Engineer: A phenylalanine on a helix marks this site on LPXK, the probable mitochondrial tetraacyldisaccharide 4'-kinase of Arabidopsis thaliana.

The target sequence: IASSLYGVALQIRRSLYRYSLLQKHRLPVPVISVGNLSWGGNGKTPMVEYISQFLVDSGLTPLILTRGYAGGDEVKMLERHLRGGPVKIGVGANRAATAALFLDKYGCVDSSSLRSFFDLHERAQVWTISEKIGCIILDDGMQHWSLSRDLEIVMLNGLNPWGNGHLMPHGPLREPLLALERADVAVVHHVDLITKQSLRDIENMIQGFKKSIPIFYSKMVPKYLFDVKNARSHVALEALRCASVLCVSAIGSADAFVKSIEMTGAHYVDRLDFSDHHLFEAEDVETMSRRAKGLEHKSNCKPIIVVTEKDYDRDPEILKCLDSYTVLVLCSELQITPILETDVDSFNYTLMKALAAKFYVSS

The starting nanobody: QVQLVESGGGVVQPGRSLRLSCAASGFTFSSYAMGWYRQAPGKQRELVASISSGGSTINYADSVKGRFTISRDNSKNTMYLQMNSLKPEDTAVYYCARVEVYETSGSYTIFDYWGQGTQVTVSS

Modelled complex:
């Protein structure tokens, strides 16, 4: 019944925008929205990072706009990954106001320069535009209707794309599945962890709501680790080979994390799963220590404790309290995975073509 | 309508403690980072402490580090400032403020709403 009232509220909001009773703001640069229909593990933040890095490599300075949900842990991870580069990350609940303030502070690339950029990029020429903002990325932007966007990307968790099929609070859906009609691109995440039949079922469901929607695929690829006591350290994944490992996580996709560690060639792998977004406390550290000591006895070697980036960024200091054990953070990146005829270049080309349509320059 | 109401100020002797509270209404408190500002007579407002929306990221001015503790209870829509080892230099009007926008690099923070302020006076 609460989900039905939520559904009615969503319908009213949709009607207000449809009949222009609520105003959408237009911004002077291209706007990409990365969002989801349900909570949990769908790769949204890694995709925001992927797109921002692609744009930087192409010569544009992106501004990421985020609300900083749940203590801003995802904002901290984005900042740590993007530190030292040109990407701007603005945090504020009102995305239109945040955009206006940042565009005022840093300036924006004018439309003639953007047209020239897209023309040169299409011809495979490198162009470096100044540190003025050239593109805005809305992190978790699908439910934020007050900004016009030029590209709507919807992330779906391949392991659990629909939840129980019900809206909040009865289920994890933030909008009815019909909202897929607003998506320009769908991305199925964790495709390396599902069967081909499950993937086809997801594709069929998506295409049932929007027949010709481009569908792309992604996964998380482990790259390296770092020691919690030295965040600048770089530890090769091979350090886990033949080791005893205790996986500790408080994320929505703990199974994906544990599988990544198993693939490193570890001899013993044990796990300690907390609820998504759990903040570690002193009691949790004691539990980790007890579990590690038990694994040490069983394996006759001192185990390595491995955590996710999200768990580290929530509270880097609490994990340093595990003085008796090496605690490493697994660093992974989102990769666009070609399955059939789709590849990385096709996704990146789709991004640039959709943005260029706003600022087309013909020769 | 956004409202921020401070309480807990008063007159205390040096070395004593006070706890300030900020009751928030008219917005989704858990979605916003918050801060405490103070303004001594004849001086500009200075940031004392700030806290992220979930409470996991906290910053203090150097002048109060180790003595003041900021916290929040999102279930009660309330932010707190525990002020220990108070000094005469801490005498000021203390304001609760809502962060409108910040940049993660720390080079840009804008506040959009302030409370009326609560007076803290530290004198012998």
């Amino acid at each position: 019944i609460a989900s039905s009232l939520y559904g009615v509220a969503l319908q009213i909001r949709r009607s207000l925008y449809r009949y222009s009773l609520l105003q959408k703001h237009r911004l002077p640069v291209p706007v990409i929205s990365v969002g989801n229909l349900s909570w949990g593990g769908n790769g949204k933040t890694p995709m925001v990072e992927y797109i921002s890095q692609f744009l930087v490599d192409s010569g544009l300075t992106p501004l990421i706009l985020t609300r900083g949900y749940a203590g801003g842990d995802e904002v901290k991870m984005l900042e740590r990954h993007l530190r030292g580069g040109p990407v701007k990350i603005g945090v504020g609940a009102n995305r239109a106001a945040t955009a206006a303030l940042f565009l005022d502070k840093y300036g924006c690339v004018d439309s003639s320069s953007l047209r020239s950029f897209f023309d040169l990029h299409e011809r495979a020429q490198v162009w470096t535009i100044s540190e003025k903002i050239g593109c805005i990325i809305l992190d978790d932007g699908m439910q934020h209707w007050s900004l016009s966007r030029d590209l709507e990307i919807v992330m779906l968790n391949g392991l659990n794309p629909w939840g129980n099929g019900h809206l909040m609070p009865h289920g994890p859906l933030r909008e009815p599945l019909l909202a897929l009609e607003r998506a320009d691109v769908a991305v199925v995440h964790h495709v390396d962890l599902i069967t081909k039949q499950s993937l086809r079922d997801i594709e069929n469901m998506i295409q049932g709501f929007k027949k010709s929607i481009p569908i792309f695929y992604s996964k998380m690829v482990p790259k390296y680790l770092f020691d919690v006591k030295n965040a600048r350290s770089h530890v090769a994944l091979e350090a886990l080979r033949c080791a005893s490992v205790l996986c500790v996580s408080a994320i929505g996709s703990a199974d994906a994390f544990v599988k990544s560690i198993e693939m490193t060639g570890a001899h013993y792998v044990d796990r300690l799963d907390f609820s998504d977004h759990h903040l570690f406390e002193a009691e949790d550290v004691e539990t980790m220590s007890r579990r590690a000591k038990g694994l040490e006895h069983k394996s006759n070697c001192k185990p390595i404790i491995v955590v996710t980036e999200k768990d580290y960024d929530r509270d880097p200091e609490i994990l340093k309290c595990l003085d008796s054990y090496t605690v490493l953070v697994l660093c992974s990146e989102l990769q666009i995975t070609p399955i059939l005829e789709t590849d990385v270049d096709s996704f990146n080309y789709t991004l640039m073509k959709a943005l260029a349509a706003k600022f087309y320059v013909s020769s | 309508q956004v409202q921020l109401v401070e309480s807990g100020g008063g007159v205390v002797q040096p070395g004593r403690s006070l706890r300030l509270s900020c009751a928030a209404s008219g917005f989704t408190f858990s979605s916003y980072a918050m801060g405490w500002y103070r303004q001594a007579p004849g001086k500009q407002r200075e940031l004392v402490a700030s806290i992220s929306s979930g409470g996991s990221t906290i910053n203090y001015a150097d002048s109060v580090k180790g003595r003041f503790t900021i916290s929040r209870d999102n279930s009660k829509n309330t932010m707190y400032l525990q002020m220990n080892s108070l000094k005469p230099e801490d005498t000021a009007v203390y304001y609760c403020a809502r962060v409108e926008v910040y940049e993660t690099s720390g080079s840009y923070t804008i506040f959009d709403y302030w409370g009326q302020g609560t007076q803290v006076t530290v004198s012998s």

Analyst: That is target F102, touched by the binder's CDR3 residues V101, E103 and Y108. Numbering is sequential along each chain. Every structure and binding effect here is computed, not measured.

Engineer: Take S to Q at position 52, S to W at 56, T to L at 104 and Y to E at 108. Both serines reach target G71, T104 meets target E79 and I89, and Y108 covers target L101, F102 and K105.

Analyst: Predicted binding is about unchanged, so the start remains the parent. W56 meets target K76 and L104 adds target V75, but E108 loses target F102. Gains and losses may cancel.

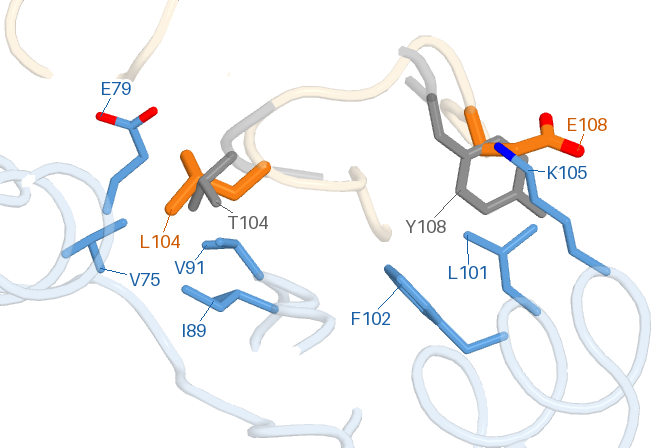
T to L at 104 and Y to E at 108 (old gray, new orange), with target I89, L101 and F102 (blue). Throughout, dashed lines are the polar contacts of just the one model drawn; the discussion ignores those that don't recur across predictions.

Engineer: What about S to V at position 31 and S to L at 56? These serines hydrogen-bond to target R67 and G71, respectively.

Analyst: The predicted effect is neutral. L56 lies against target G71 to D73, K76 and R314, perhaps offsetting the two lost bonds.

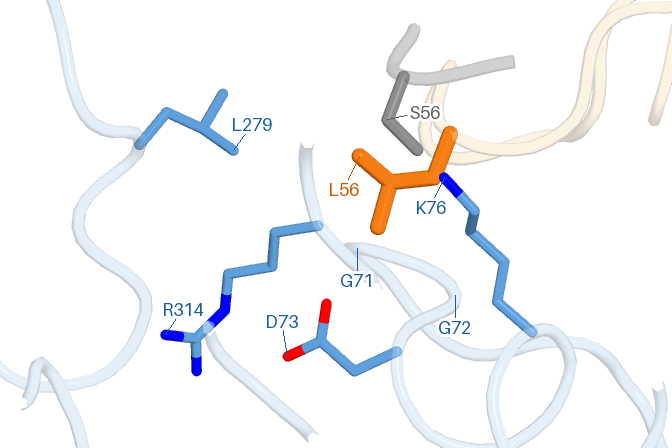
S to L at 56, with target G71, D73 and K76.

Engineer: And S to T at position 107, Y to F at 108 and T to E at 109? S107 and Y108 hydrogen-bond to target K105 and L101, respectively; T109 has no steady partner.

Analyst: The calculation shows no real preference. Both bonds go, but F108 keeps the ring's packing, suggesting the hydroxyl is dispensable.

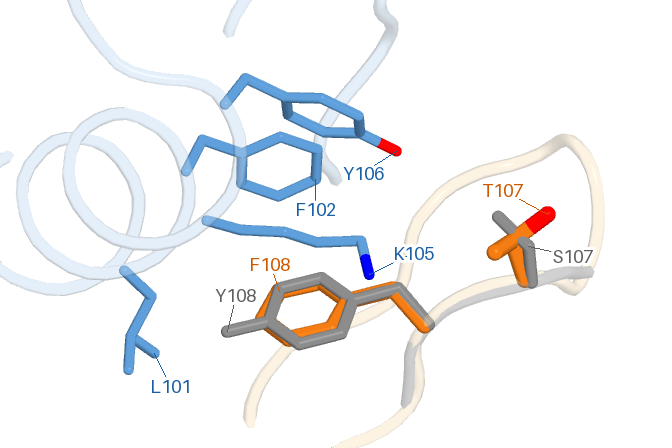
Y to F at 108 and S to T at 107, with target L101, F102 and K105.

Engineer: Consider Y to W at position 102, T to E at 109 and I to V at 110. Y102 pairs backbones with target V91, and I110 grazes target L101.

Analyst: Predicted binding stays level, and the parent stands. V110 settles against target L101, while W102 keeps the pairing, probably because that bond uses only main-chain atoms.

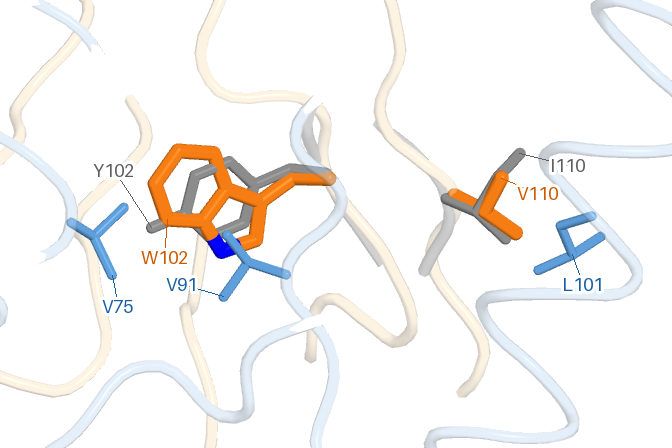
Y to W at 102 and I to V at 110, with target V91 and L101.

Engineer: Now E to Q at position 100, S to K at 107, T to E at 109 and I to V at 110. E100 skims the target between V91 and L101.

Analyst: This is a predicted gain and becomes the parent. Q100 and V110 both rest on target L101. Removing a charge beside that leucine may help, though no substitution is isolated.

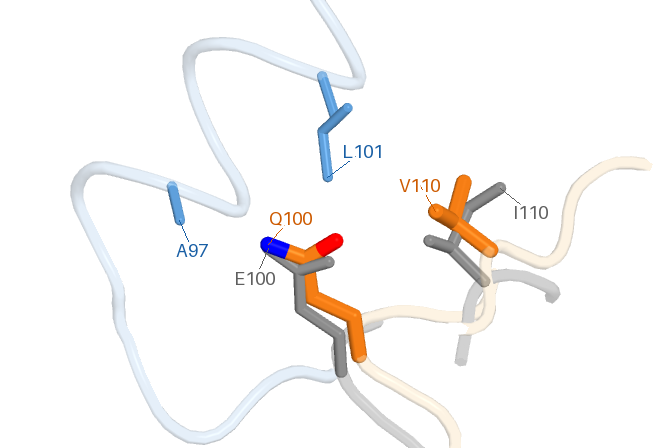
E to Q at 100 and I to V at 110, with target A97 and L101.

Engineer: How about S to L at position 50, S to D at 56 and Q to K at 100? S50 has no steady partner, S56 now hydrogen-bonds to target K76, and Q100 touches target L101.

Analyst: The calculation favors it, making it the parent. D56 forms a salt bridge with target K76, a plausible contributor. K100 keeps the leucine contact, and L50 stays off the target.

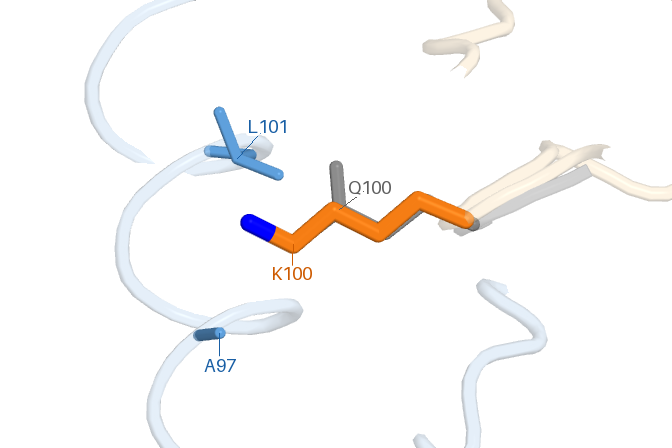
Q to K at 100, with target A97 and L101.

Engineer: From those contacts, what follows L to V at position 50, D to S at 56 and K to Q at 100?

Analyst: Predicted binding is probably reduced. The pose shifts, the salt bridge becomes a hydrogen bond, and Q100 only brushes the target; any of these could contribute.

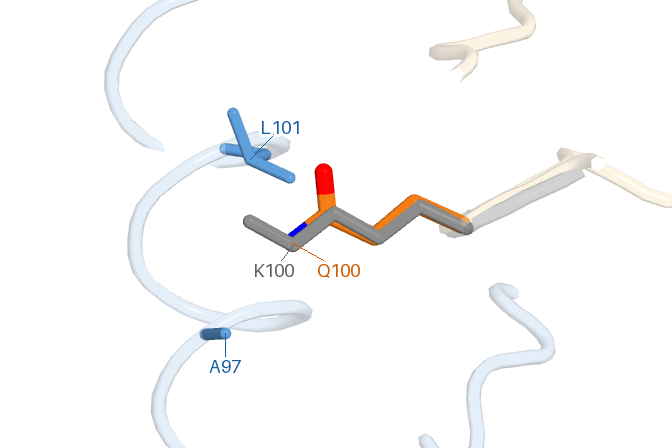
K to Q at 100, with target A97 and L101.

Engineer: Take S to E at position 31 and T to W at 57. Neither old residue steadily touches the target in this parent.

Analyst: The predicted loss is large. The binder cannot be placed reliably, so contacts offer no explanation.

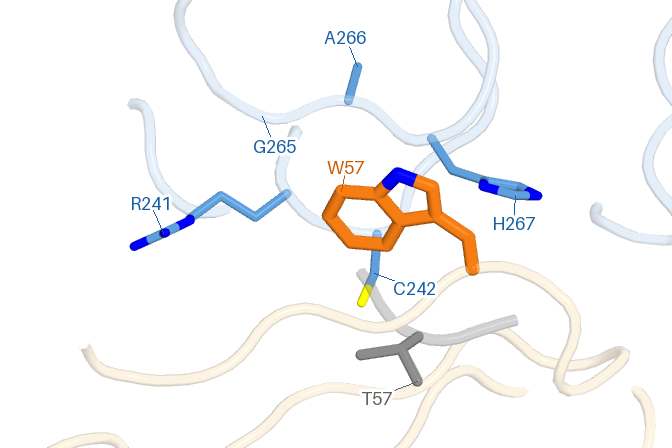
T to W at 57, with the old binder overlaid on the new pose near target R241, C242 and H267.

Engineer: What of L to F at position 50 alone, where the leucine has no lasting target contact?

Analyst: It is expected to hurt. F50 makes no steady contact either, yet D56 loses its salt bridge, and the hold of Y108 and V110 on target L101 loosens. The larger ring may disturb the loops indirectly.

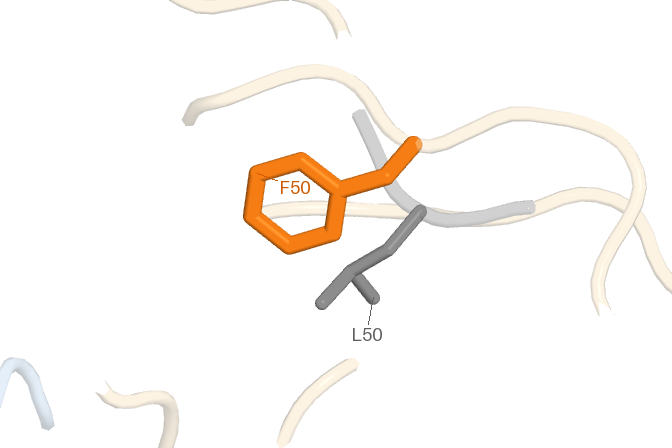
L to F at 50, with no target residue close enough to draw.

Engineer: And S to D at position 31 with Y to W at 102? S31 is unengaged, and Y102 lies on target V91.

Analyst: The predicted effect is negative. D31 gains a salt bridge to target R67 and W102 keeps the old contacts, so the interface doesn't explain the loss.

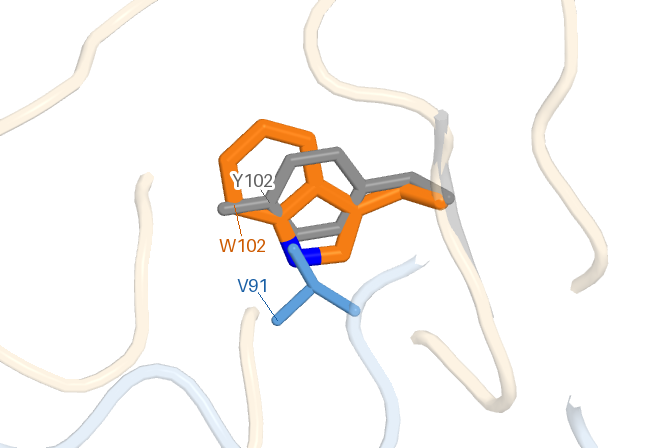
Y to W at 102, with target V91.

Engineer: Suppose S to D at position 31 and Y to W at 102 come with T to W at 57 and K to Q at 100. T57 is unengaged, and K100 touches target L101.

Analyst: Predicted binding is improved, and this variant becomes the parent. W57 spreads over target V75, K76 and E79, while D56 trades its salt bridge for a backbone hydrogen bond. The indole may suit the valine and the charged residues' carbon chains, but its earlier result alongside E31 suggests context matters.

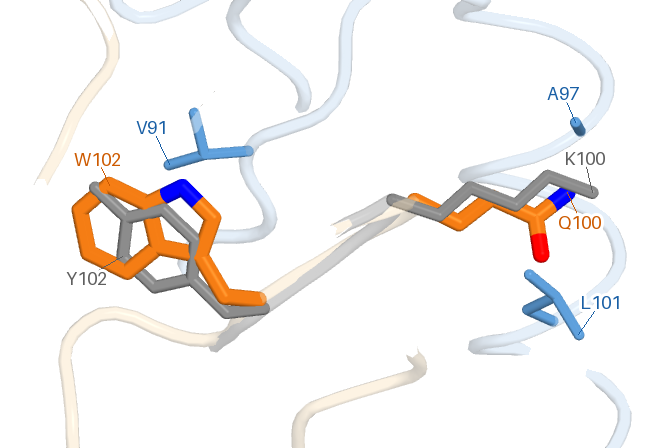
K to Q at 100 and Y to W at 102, with target V91, A97 and L101.

Engineer: What about S to T at position 105 and E to R at 109? Neither has a steady target partner.

Analyst: The calculation slightly disfavors them. The replacements find no partner either, leaving the cause unclear.

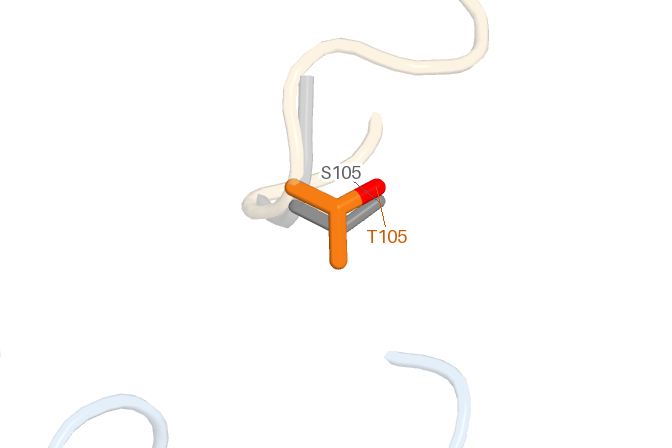
S to T at 105, with no target residue close enough to draw.

Engineer: Consider L to S at position 50, W to Y at 57 and Q to R at 100. L50 is off the interface, W57 covers its three helix residues, and Q100 meets target L101.

Analyst: Predicted binding is greatly reduced. Y57 keeps only target E79, and R100 merely skims the surface. Lost packing may be responsible, and the return of the binder's D56 salt bridge does not compensate.

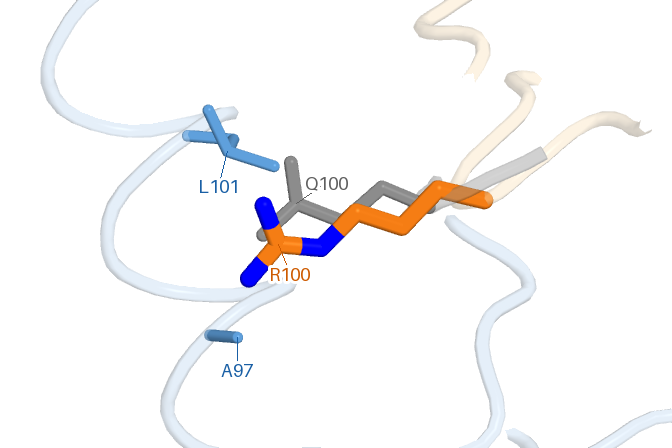
Q to R at 100, with target A97 and L101.

Engineer: And W to Y at position 57, Y to W at 108 and E to R at 109? Y108 still hydrogen-bonds to the backbone of target L101.

Analyst: The predicted effect is strongly negative. W108 swaps that bond for one to target Y106, and Y57 loses steady contact. Either change could be costly.

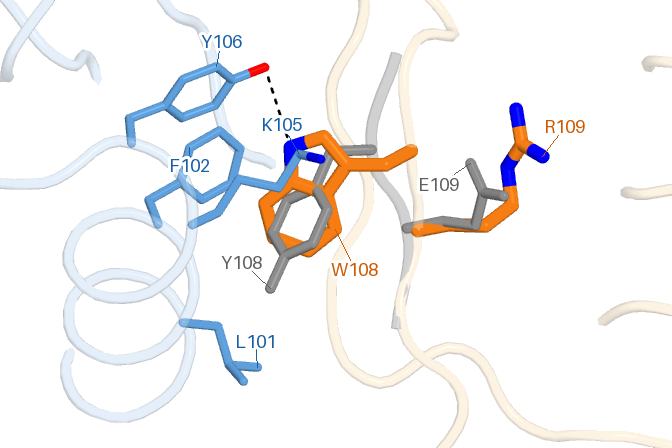
Y to W at 108 and E to R at 109, with target L101, F102, K105 and Y106.

Engineer: How does S to L at position 52 fare with W to Y at 57 and E to R at 109? Of these, only W57 steadily touches the target.

Analyst: It is a predicted loss. L52 reaches target G68 and Y57 meets target G72, V75 and K76, but V110 leaves target L101. Tyrosine may cover the helix less well, although it never appears as a lone substitution.

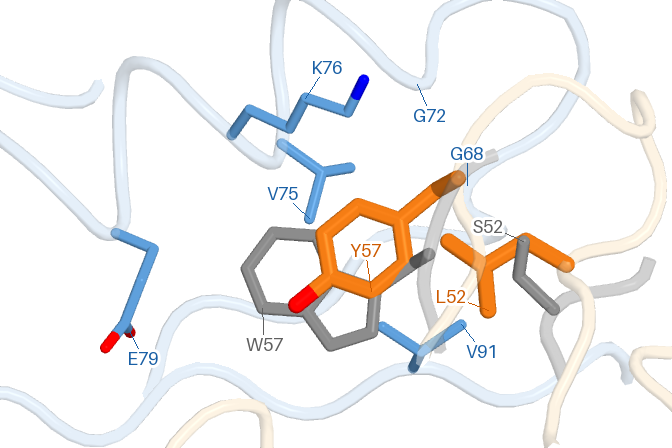
W to Y at 57 and S to L at 52, with target G68, V75, K76 and E79.

Engineer: Which design is best overall?

Analyst: The parent carrying D31, L50, D56, W57, Q100, W102, K107, E109 and V110. Its predicted binding is greatly improved over the start, and its modelled interface is confident.

Its sequence: QVQLVESGGGVVQPGRSLRLSCAASGFTFSDYAMGWYRQAPGKQRELVALISSGGDWINYADSVKGRFTISRDNSKNTMYLQMNSLKPEDTAVYYCARVQVWETSGKYEVFDYWGQGTQVTVSS

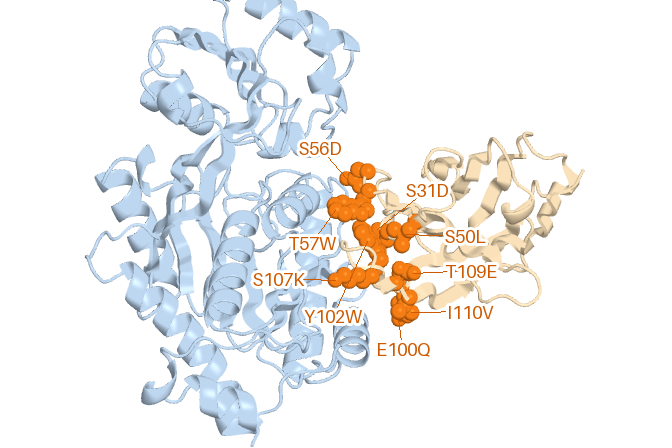
The final complex, target pale blue and binder pale orange, with side chains that differ from the start as orange spheres.

Engineer: What does this target want from a binder?

Analyst: The predictions favor a CDR3 that pairs its backbone at 102 and 104 with target V91 and I89. Around target L101 and F102, they favor small hydrophobic residues at binder positions 101 and 110, a tyrosine-sized ring at 108, and glutamine or lysine at 100, with E103 hydrogen-bonding to target Y106. In CDR2, they favor leucine at 50, aspartate at 56 beside target K76 and, in this context, tryptophan at 57.

They disfavor phenylalanine at 50 and, on evidence from combined substitutions only, glutamate at 31, tyrosine at 57 and arginine at 100 or 109. An added salt bridge does not guarantee a predicted gain.